# Antibody Fv variants against a DUF2187 domain-containing protein from Lacticaseibacillus

Target sequence: MDAITRDAIVACAANGNMEHDFIGQVVKVYENSALVQILEHHADDRMNARELLHQVVISLRQMTVMTPGRPAEEEAAEALESVG

Starting Fv, with each chain numbered sequentially: VH: QVQLVQSGAEVKKPGSSVKVSCKASGGSSFILSIGWVRQAPGQGLEWVGSVDAIRGTTNYARKFQGRVTITADKSSNIAYMELTSLRFEDTAVYYCARVFTYYESGGGGVAIDGMGVWGQGTTVTVSS VL: QSALTQPPSASGSPGQSVTISCTGTYNDIGDDDDASWYQQHAGKVPKLMIFEGIPYNSGVPDRFSGSKSGNTASLTVSGLQAEDEADYYCSSYTSSDKSVVFGGGTKLTVL

Here is the predicted structure of the unmutated complex.
Amino acid sequence: MDAITRDAIVACAANGNMEHDFIGQVVKVYENSALVQILEHHADDRMNARELLHQVVISLRQMTVMTPGRPAEEEAAEALESVG
Amino acid sequence: QVQLVQSGAEVKKPGSSVKVSCKASGGSSFILSIGWVRQAPGQGLEWVGSVDAIRGTTNYARKFQGRVTITADKSSNIAYMELTSLRFEDTAVYYCARVFTYYESGGGGVAIDGMGVWGQGTTVTVSS
Amino acid sequence: QSALTQPPSASGSPGQSVTISCTGTYNDIGDDDDASWYQQHAGKVPKLMIFEGIPYNSGVPDRFSGSKSGNTASLTVSGLQAEDEADYYCSSYTSSDKSVVFGGGTKLTVL
Repeated sequence: MDAITRDAIVACAANGNMEHDFIGQVVKVYENSALVQILEHHADDRMNARELLHQVVISLRQMTVMTPGRPAEEEAAEALESVG
Repeated sequence: QVQLVQSGAEVKKPGSSVKVSCKASGGSSFILSIGWVRQAPGQGLEWVGSVDAIRGTTNYARKFQGRVTITADKSSNIAYMELTSLRFEDTAVYYCARVFTYYESGGGGVAIDGMGVWGQGTTVTVSS
Repeated sequence: QSALTQPPSASGSPGQSVTISCTGTYNDIGDDDDASWYQQHAGKVPKLMIFEGIPYNSGVPDRFSGSKSGNTASLTVSGLQAEDEADYYCSSYTSSDKSVVFGGGTKLTVL
């Protein structure tokens, strides 16, 4: 199981904001969720994606890594720098 | 950040072929769909075609059907556009771009919605 | 019949508003389809400004907006500034050809 990190390409399950599965790129990782830039969605979600400005926060449990993002240790180092 | 880096300028003779590469980089990026747009000197933007790296489907503008082949290699994060039977009017800057897409139930491919990340362009000059 | 029609030029003075039109067929721009707009400064790569009728991201200045009526999409640039001088292209996905189509481009001059 690849870690969900920034720049990962993720398959995302439908949720309350997107009625169908979609594919996106992780922009930022939170404790239990991530902000995802929507890259591909179902045609029936065109209005939903527009309303979200093609970015959506979705639970980590609802996504599967298709392509690994940045190494997890690199993400941790950047987080410490931003706090510091 | 995803960056698209294209291969260098090409000078080609009429009747020959050119193959332009487009590499996605910046972290462990993976390209899903790459579109190709060209711009002749002093002219507007013109769609060439696209490839969906996951589904392996392609979209070619009618003008280029039969002369263009667009491919993607998921393992290397490189997409390619090959244009054959070159003519003087094929002289242009060729851009790759990562496209946003949408799909319908039933498969078969995706519609292309917009181009958010662009490569730097590759100048192809067709000259005798 | 896939080309989108744009005026070849537009102009305005600093602080004014300019609207650039983009007209297609029902297969290009309609109820479900909207145009995207690209800005291209001389010698530079195109930049996506308006994506399906709305600003692409927070980096697009608020003075850029999209709208549509019938089969015509419009880009409005309000509070015109010198750096807005560029070529502007509309695009859409045309269902009849299952392909992207671009307008011919509009050269915006800031007087």

All structures and effects on binding reported here were computed rather than measured.

## Heavy R98N + heavy Y103N

As a result of heavy R98N + heavy Y103N, predicted affinity fell sharply relative to the working design, at this point the starting Fv. Both positions lay in CDR-H3. Heavy R98 had hydrogen-bonded to target Q25 and rested against L39. Heavy Y103 had lain along target E40, H41 and H42, with hydrogen bonds to the backbones of D21, H41 and A43. The variant could not be placed reliably on the target. Asparagine probably lacked the reach of either original residue, although the two effects could not be separated.

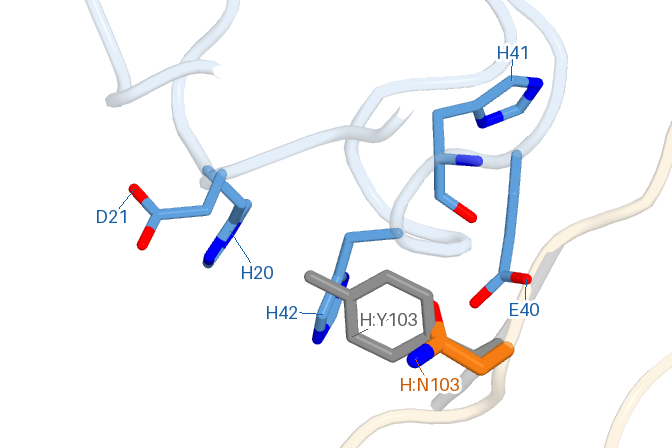
Heavy Y103N is shown with the old side chain in gray, the new one in orange, and target H20, D21, E40, H41 and H42 in blue. These views use one predicted model apiece and draw its polar contacts as dashes; the discussion ignores those that don't recur across predictions.

## Heavy T101N

The predicted binding outlook for heavy T101N was negative. This CDR-H3 position paired backbone to backbone with L39 and H41 of a target strand. Asparagine preserved the pairing but touched target E40 without making threonine's hydrogen bond to it. Small, β-branched threonine favors an extended backbone and may have suited the pairing better, so it was retained.

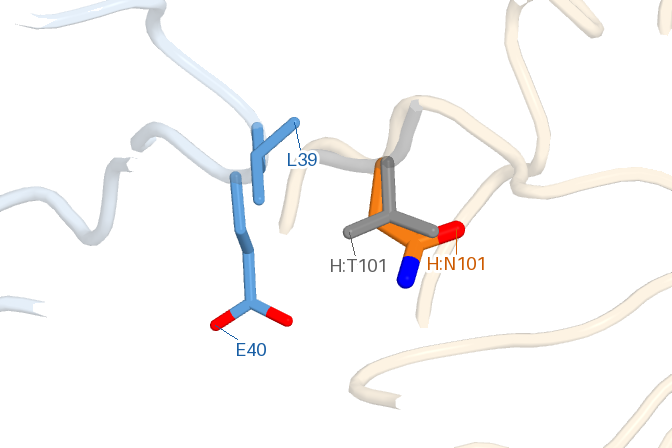
Heavy T101N is shown with target L39 and E40.

## Heavy I54D + heavy T101W

With heavy I54D + heavy T101W, the binder was predicted to bind far less avidly. Heavy I54, in CDR-H2, had only grazed target I23 and M66, while heavy T101 had paired with the target strand. No dependable bound structure emerged. A bulky indole at the pairing site or a charge beside hydrophobic residues could have been responsible, and neither substitution was kept.

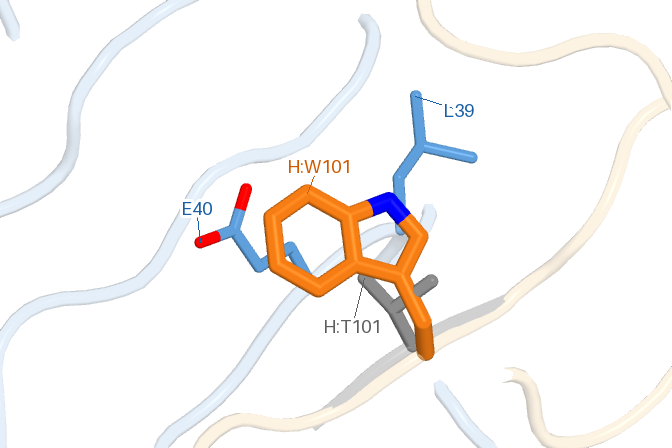
Heavy T101W is shown with target L39 and E40.

## Heavy S33A

Heavy S33A rendered the binder more potent at binding in the predictions and entered the working design. Neither serine nor alanine at this CDR-H1 position made a persistent contact with the target, so the contacts did not explain the gain. Removing the hydroxyl may have acted indirectly, through the packing of the binder's loops.

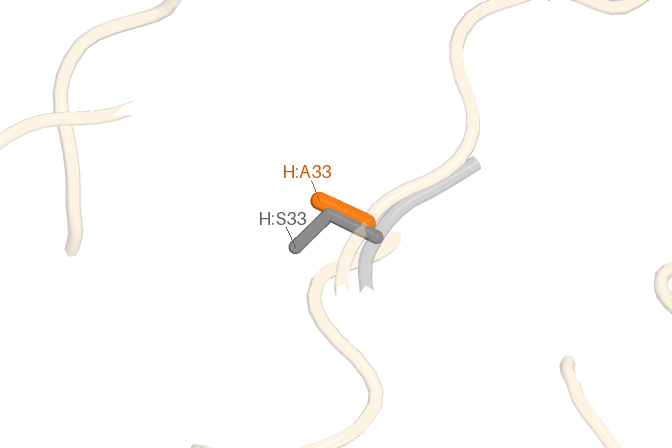
Heavy S33A is shown, with no target residue close enough to draw.

## Heavy T101L

For heavy T101L, the direction of predicted binding was downward, and threonine stayed. Leucine kept the backbone pairing with target L39 and H41 and added contact with E40. Heavy I54 also gained contact with target I23, and heavy E104 with target A43. However, heavy R98 lost its packing against target L39, and heavy F100 drew away from target Q37 and I38.

Threonine's hydrogen bond to target E40 was already absent from the working design, so its loss could not account for this result. As with asparagine, a larger side chain without β-branching seemed to fit the paired segment less well.

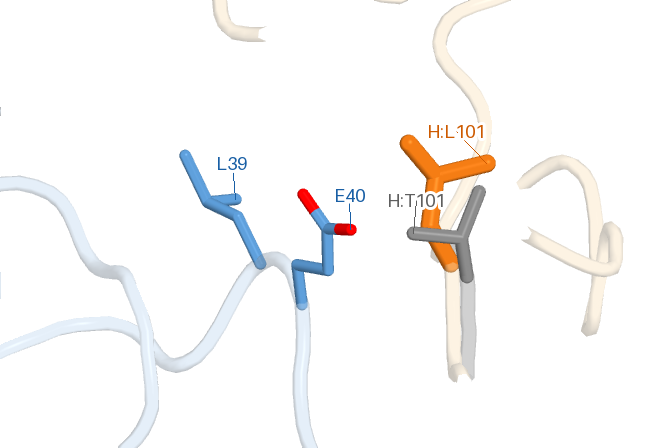
Heavy T101L is shown beside target L39 and E40.

## Heavy Y102F + light I54N

Predicted affinity increased as a result of heavy Y102F + light I54N, and both were carried forward. In CDR-H3, phenylalanine kept the ring's contacts with target H41, A43 and R46 while giving up the hydroxyl's hydrogen bond to R46. In CDR-L2, asparagine stayed against target L53 but lost isoleucine's packing with R50. A backbone hydrogen bond to target R50 shifted from light E52 to light D32.

The tyrosine hydroxyl therefore appeared dispensable, and a polar residue may have suited the charged surroundings of target R50. Neither substitution could be credited individually.

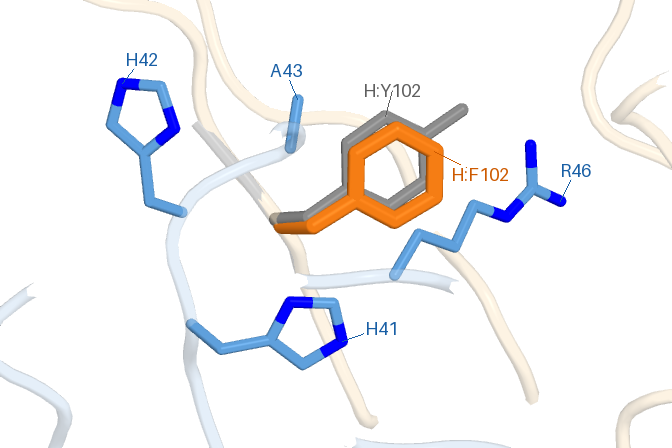
Heavy Y102F is shown with target H41, H42, A43 and R46.

## Heavy I34L + heavy F100L

The computed outlook for binding with heavy I34L + heavy F100L was strongly negative, and the pair was dropped. Heavy position 34, in CDR-H1, had no lasting target contact with either side chain. Heavy F100, in CDR-H3, had spanned target Q37, I38 and L39, whereas leucine reached only L39. Light E52 regained its backbone hydrogen bond to target R50. The variant did not distinguish the smaller footprint from a possible disturbance within the heavy domain.

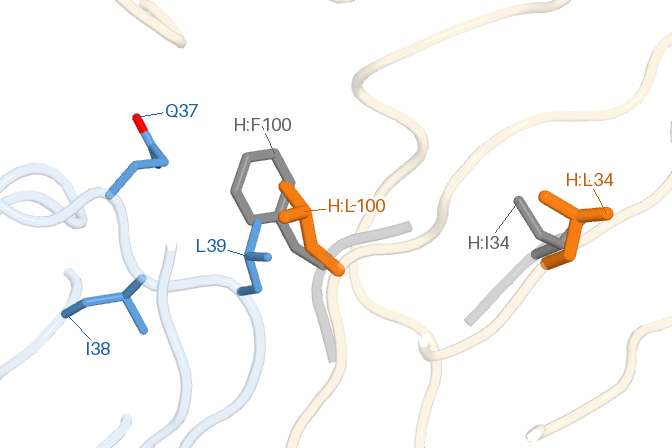
Heavy I34L + heavy F100L is shown with target Q37, I38 and L39.

## Heavy F100L + light N57S

A binder carrying heavy F100L + light N57S was expected to hold the target much less avidly. The pair removed the ring lying against target Q37, I38 and L39 and shortened a CDR-L2 residue that had no regular target contact. The modelled complex was too uncertain for new contacts to be read, leaving the cause unresolved. The working design was unchanged.

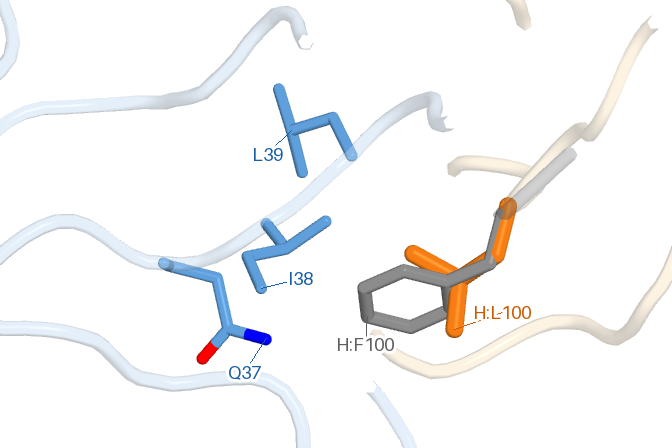
Heavy F100L is shown with target Q37, I38 and L39.

## Heavy D52S + heavy F100L

Heavy D52S + heavy F100L made the binder far less potent in predicted binding and was not retained. In CDR-H2, serine replaced a like-charge approach to target E40 with a hydrogen bond, ordinarily a favorable exchange. However, heavy L100 only brushed target I38 and L39. In CDR-H1, heavy S28 lost its contacts with target P68 and G69, and heavy F30 lost target T67. This wider loosening may have outweighed the local electrostatic relief.

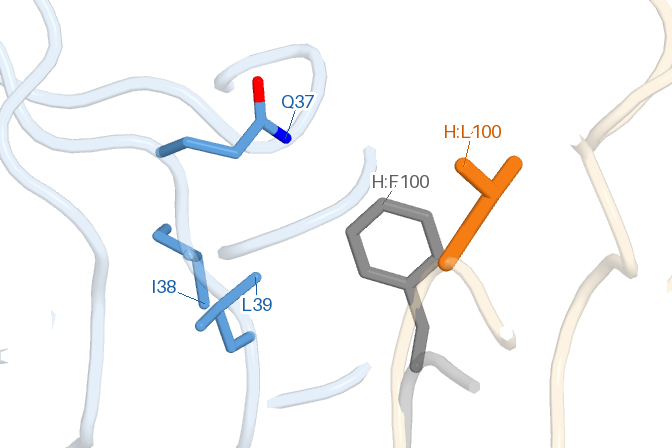
Heavy F100L is shown beside target Q37, I38 and L39.

## Heavy V99A + heavy D113I

With heavy V99A + heavy D113I, predicted binding moved upward, and both CDR-H3 substitutions joined the working design. Heavy position 99 remained in marginal contact with target L39. Heavy D113 had only skimmed target R46, and isoleucine lightly touched H41 and H54 as well. Heavy S28 moved its packing from target G69 to D7. Such faint contacts explained little. Better seating of the loop was one possibility, and the contribution of each substitution remained unknown.

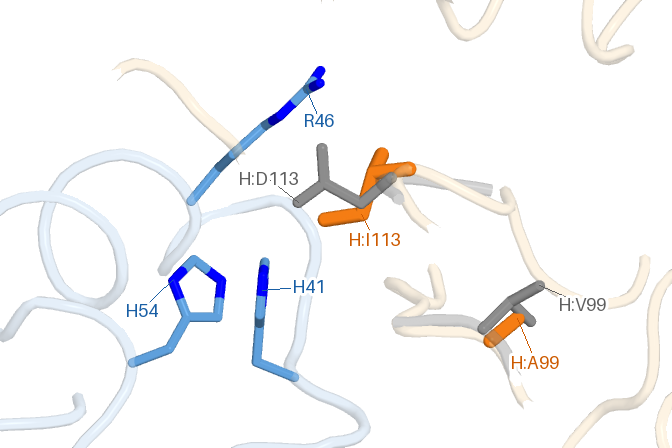
Heavy V99A + heavy D113I is shown with target H41, R46 and H54.

## Light D33N

Predicted affinity held about level following light D33N. This CDR-L1 residue exchanged a salt bridge with target R46 for a hydrogen bond to the same arginine. A neutral polar partner seemed sufficient, perhaps because light E52 offered another negative charge nearby. With no clear gain, aspartate was kept.

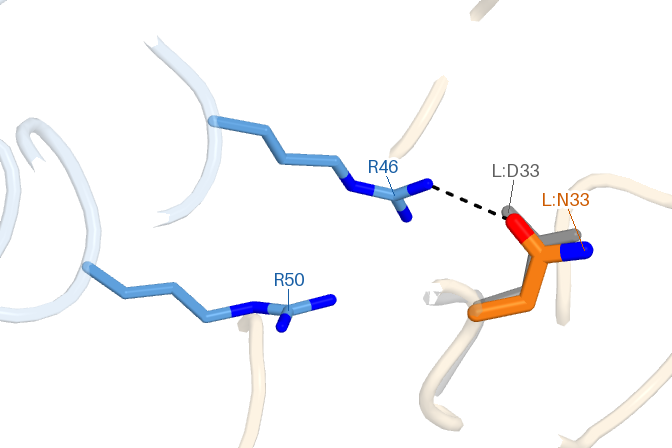
Light D33N is shown with target R46 and R50.

## Heavy F100L + heavy G116D

The predicted binding outlook for heavy F100L + heavy G116D was roughly neutral, and the pair was not adopted. Leucine retained target L39 but not Q37 or I38. The new CDR-H3 aspartate came just within reach of target L39, where glycine had made no stable contact. Heavy S28 and F30 lost packing with target D7 and I9, respectively, while heavy D52 no longer lay close to the like charge of target E40. These changes may have offset one another.

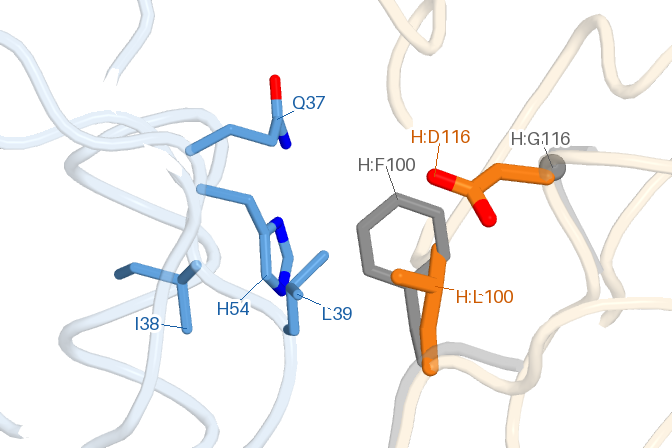
Heavy F100L + heavy G116D is shown with target Q37, I38, L39 and H54.

## Heavy F100L

With heavy F100L alone, the binder was predicted to bind much as before, and phenylalanine remained. Leucine again touched only target L39, and heavy S28 lost its packing with target D7. An aliphatic contact with L39 thus appeared adequate in this design. The large losses in earlier variants containing heavy F100L could have come from the accompanying substitutions, or from a greater dependence on the ring before heavy V99A + heavy D113I was introduced.

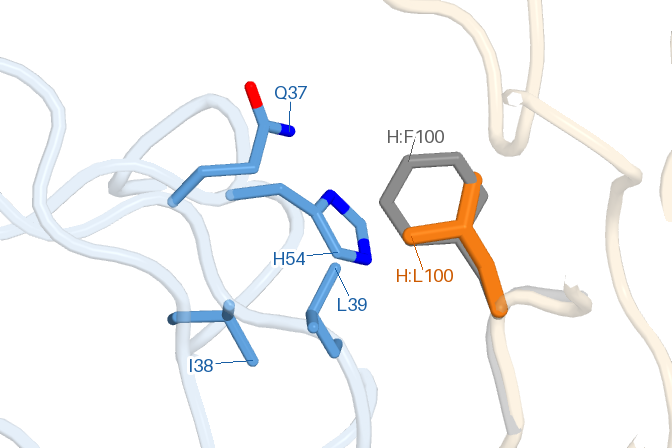
Heavy F100L is shown with target Q37, I38, L39 and H54.

## Light D31E

Light D31E left the binder about equally potent in predicted binding and was not carried forward. The substitution lengthened a CDR-L1 side chain while preserving its charge. Neither residue engaged the target consistently, which fitted the lack of effect.

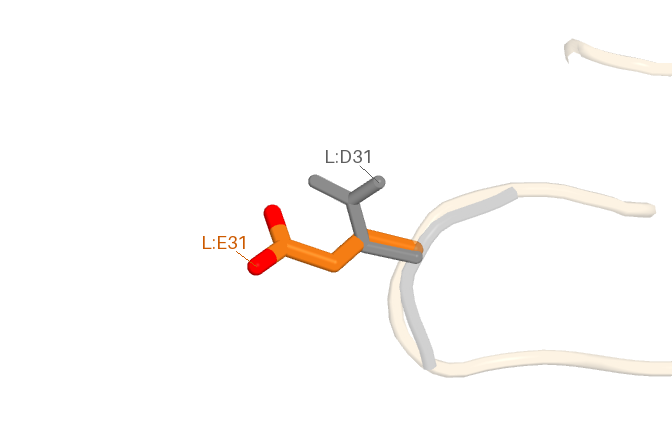
Light D31E is shown, with no target residue near enough to draw.

## Heavy F100R + heavy Y103V

For heavy F100R + heavy Y103V, the direction of computed binding was steeply downward, and both were discarded. Arginine kept contact with target Q37 and L39 and hydrogen-bonded to the backbone of I38. Valine preserved the backbone pairing with target H41 and A43 and still touched E40, but lost tyrosine's packing against H41 and H42 and its hydrogen bond to D21. Heavy S105 also lost its hydrogen bonds to target H42, and light N54 lost one to the backbone of target R50.

Backbone pairing alone thus seemed insufficient. The missing tyrosine was a plausible cause, although a cost from placing arginine beside hydrophobic target L39 could not be excluded.

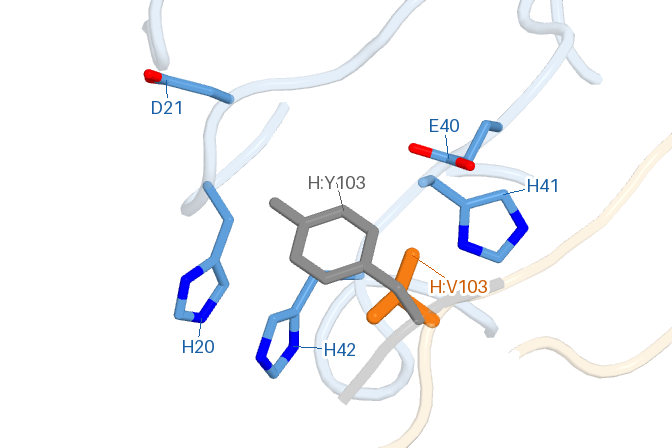
Heavy Y103V is shown with target H20, D21, E40, H41 and H42.

## Light I29L

Predicted affinity stayed about the same after light I29L, so isoleucine was retained. Neither isomer at this CDR-L1 position made sustained contact with the target. Heavy S28 lost its packing with target D7, a peripheral contact that had also disappeared in other neutral variants and probably contributed little.

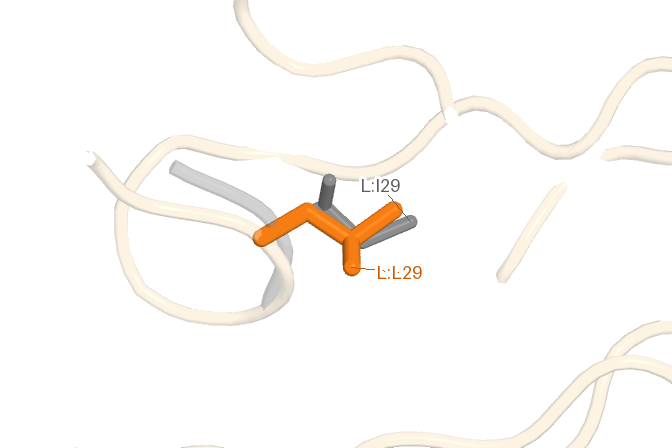
Light I29L is shown, with no target residue within drawing range.

## Heavy G27Y + heavy F30Q

The computed binding outlook for heavy G27Y + heavy F30Q was essentially neutral, and neither CDR-H1 substitution was kept. Glycine had only fleetingly met target D7 and P68, whereas tyrosine lay against G69, R70 and P71 and hydrogen-bonded to E74. Glutamine maintained contact with target T67 and added a hydrogen bond to it, but gave up phenylalanine's contact with I9. Heavy S28 gained packing with target A8 and a hydrogen bond to the I9 backbone, while heavy L32 lost target I23. The new peripheral contacts may merely have compensated for lost hydrophobic packing.

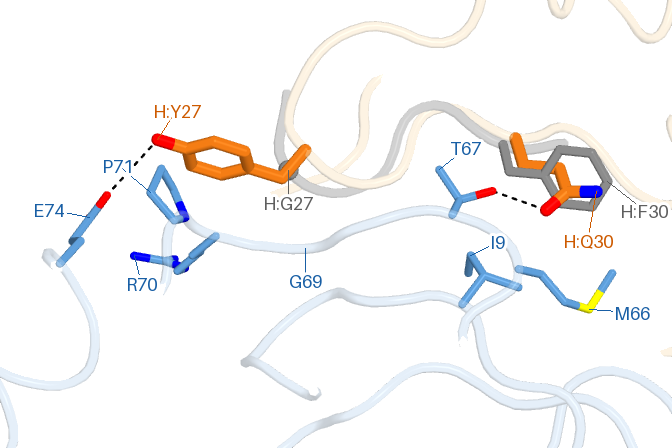
Heavy G27Y + heavy F30Q is shown with target I9, M66, T67, G69, R70, P71 and E74.

## Heavy F100P + light D33N

With heavy F100P + light D33N, the binder was expected to bind far less avidly, and the working design stood. The pair removed the ring against target Q37, I38 and L39 and the salt bridge from light D33 to target R46. No trustworthy binding arrangement was obtained. Since light D33N had been neutral alone, proline was the likelier cause. It lacks an amide hydrogen and restricts the backbone, which may have distorted the adjacent strand pairing at heavy T101.

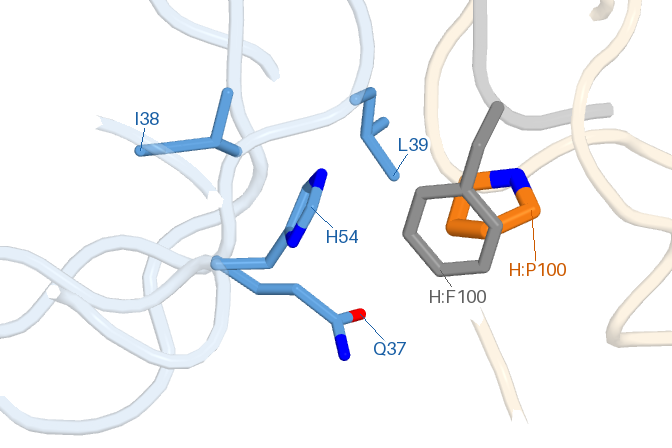
Heavy F100P is shown with target Q37, I38, L39 and H54, with the variant laid onto the earlier design's pose.

## Final design and interface preferences

The best design overall carried heavy S33A + heavy V99A + heavy Y102F + heavy D113I + light I54N. Its interface was modelled with confidence, and its predicted binding was far better than that of the starting Fv.

Final sequence: VH: QVQLVQSGAEVKKPGSSVKVSCKASGGSSFILAIGWVRQAPGQGLEWVGSVDAIRGTTNYARKFQGRVTITADKSSNIAYMELTSLRFEDTAVYYCARAFTFYESGGGGVAIIGMGVWGQGTTVTVSS VL: QSALTQPPSASGSPGQSVTISCTGTYNDIGDDDDASWYQQHAGKVPKLMIFEGNPYNSGVPDRFSGSKSGNTASLTVSGLQAEDEADYYCSSYTSSDKSVVFGGGTKLTVL

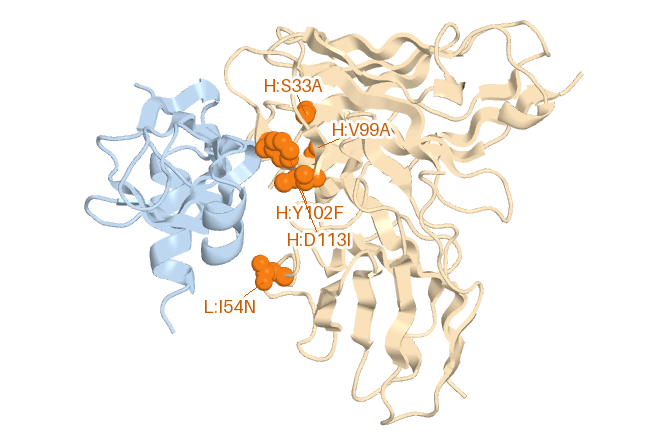
The whole final complex is shown with the target in pale blue, the binder in pale orange, and side chains that differ from the start as orange spheres.

The predictions favored an extended CDR-H3 paired with target L39, H41 and A43. This segment was best served by small, β-branched threonine at heavy 101, an aromatic ring at heavy 102, and tyrosine at heavy 103 reaching target D21 and H42. Heavy 100 suited a hydrophobic side chain against target L39, with phenylalanine the safer choice because leucine was tolerated only in the later design.

Around this core, the favored model placed heavy R98 at target Q25, heavy R55 at target E40, and hydrophobic heavy F30 and L32 at target I9 and I23. Acidic or polar light-chain residues at 33, 52 and 54 met the helical target arginines R46 and R50. Alanine was preferred at heavy 33, and alanine at heavy 99 together with isoleucine at heavy 113, although none of these made a firm target contact.

The predictions argued against larger side chains at heavy 101 and, on evidence from paired substitutions only, against proline at heavy 100 or a smaller residue at heavy 103. Conservative changes at light 29 and 31 and added contacts at the CDR-H1 rim brought no clear predicted benefit.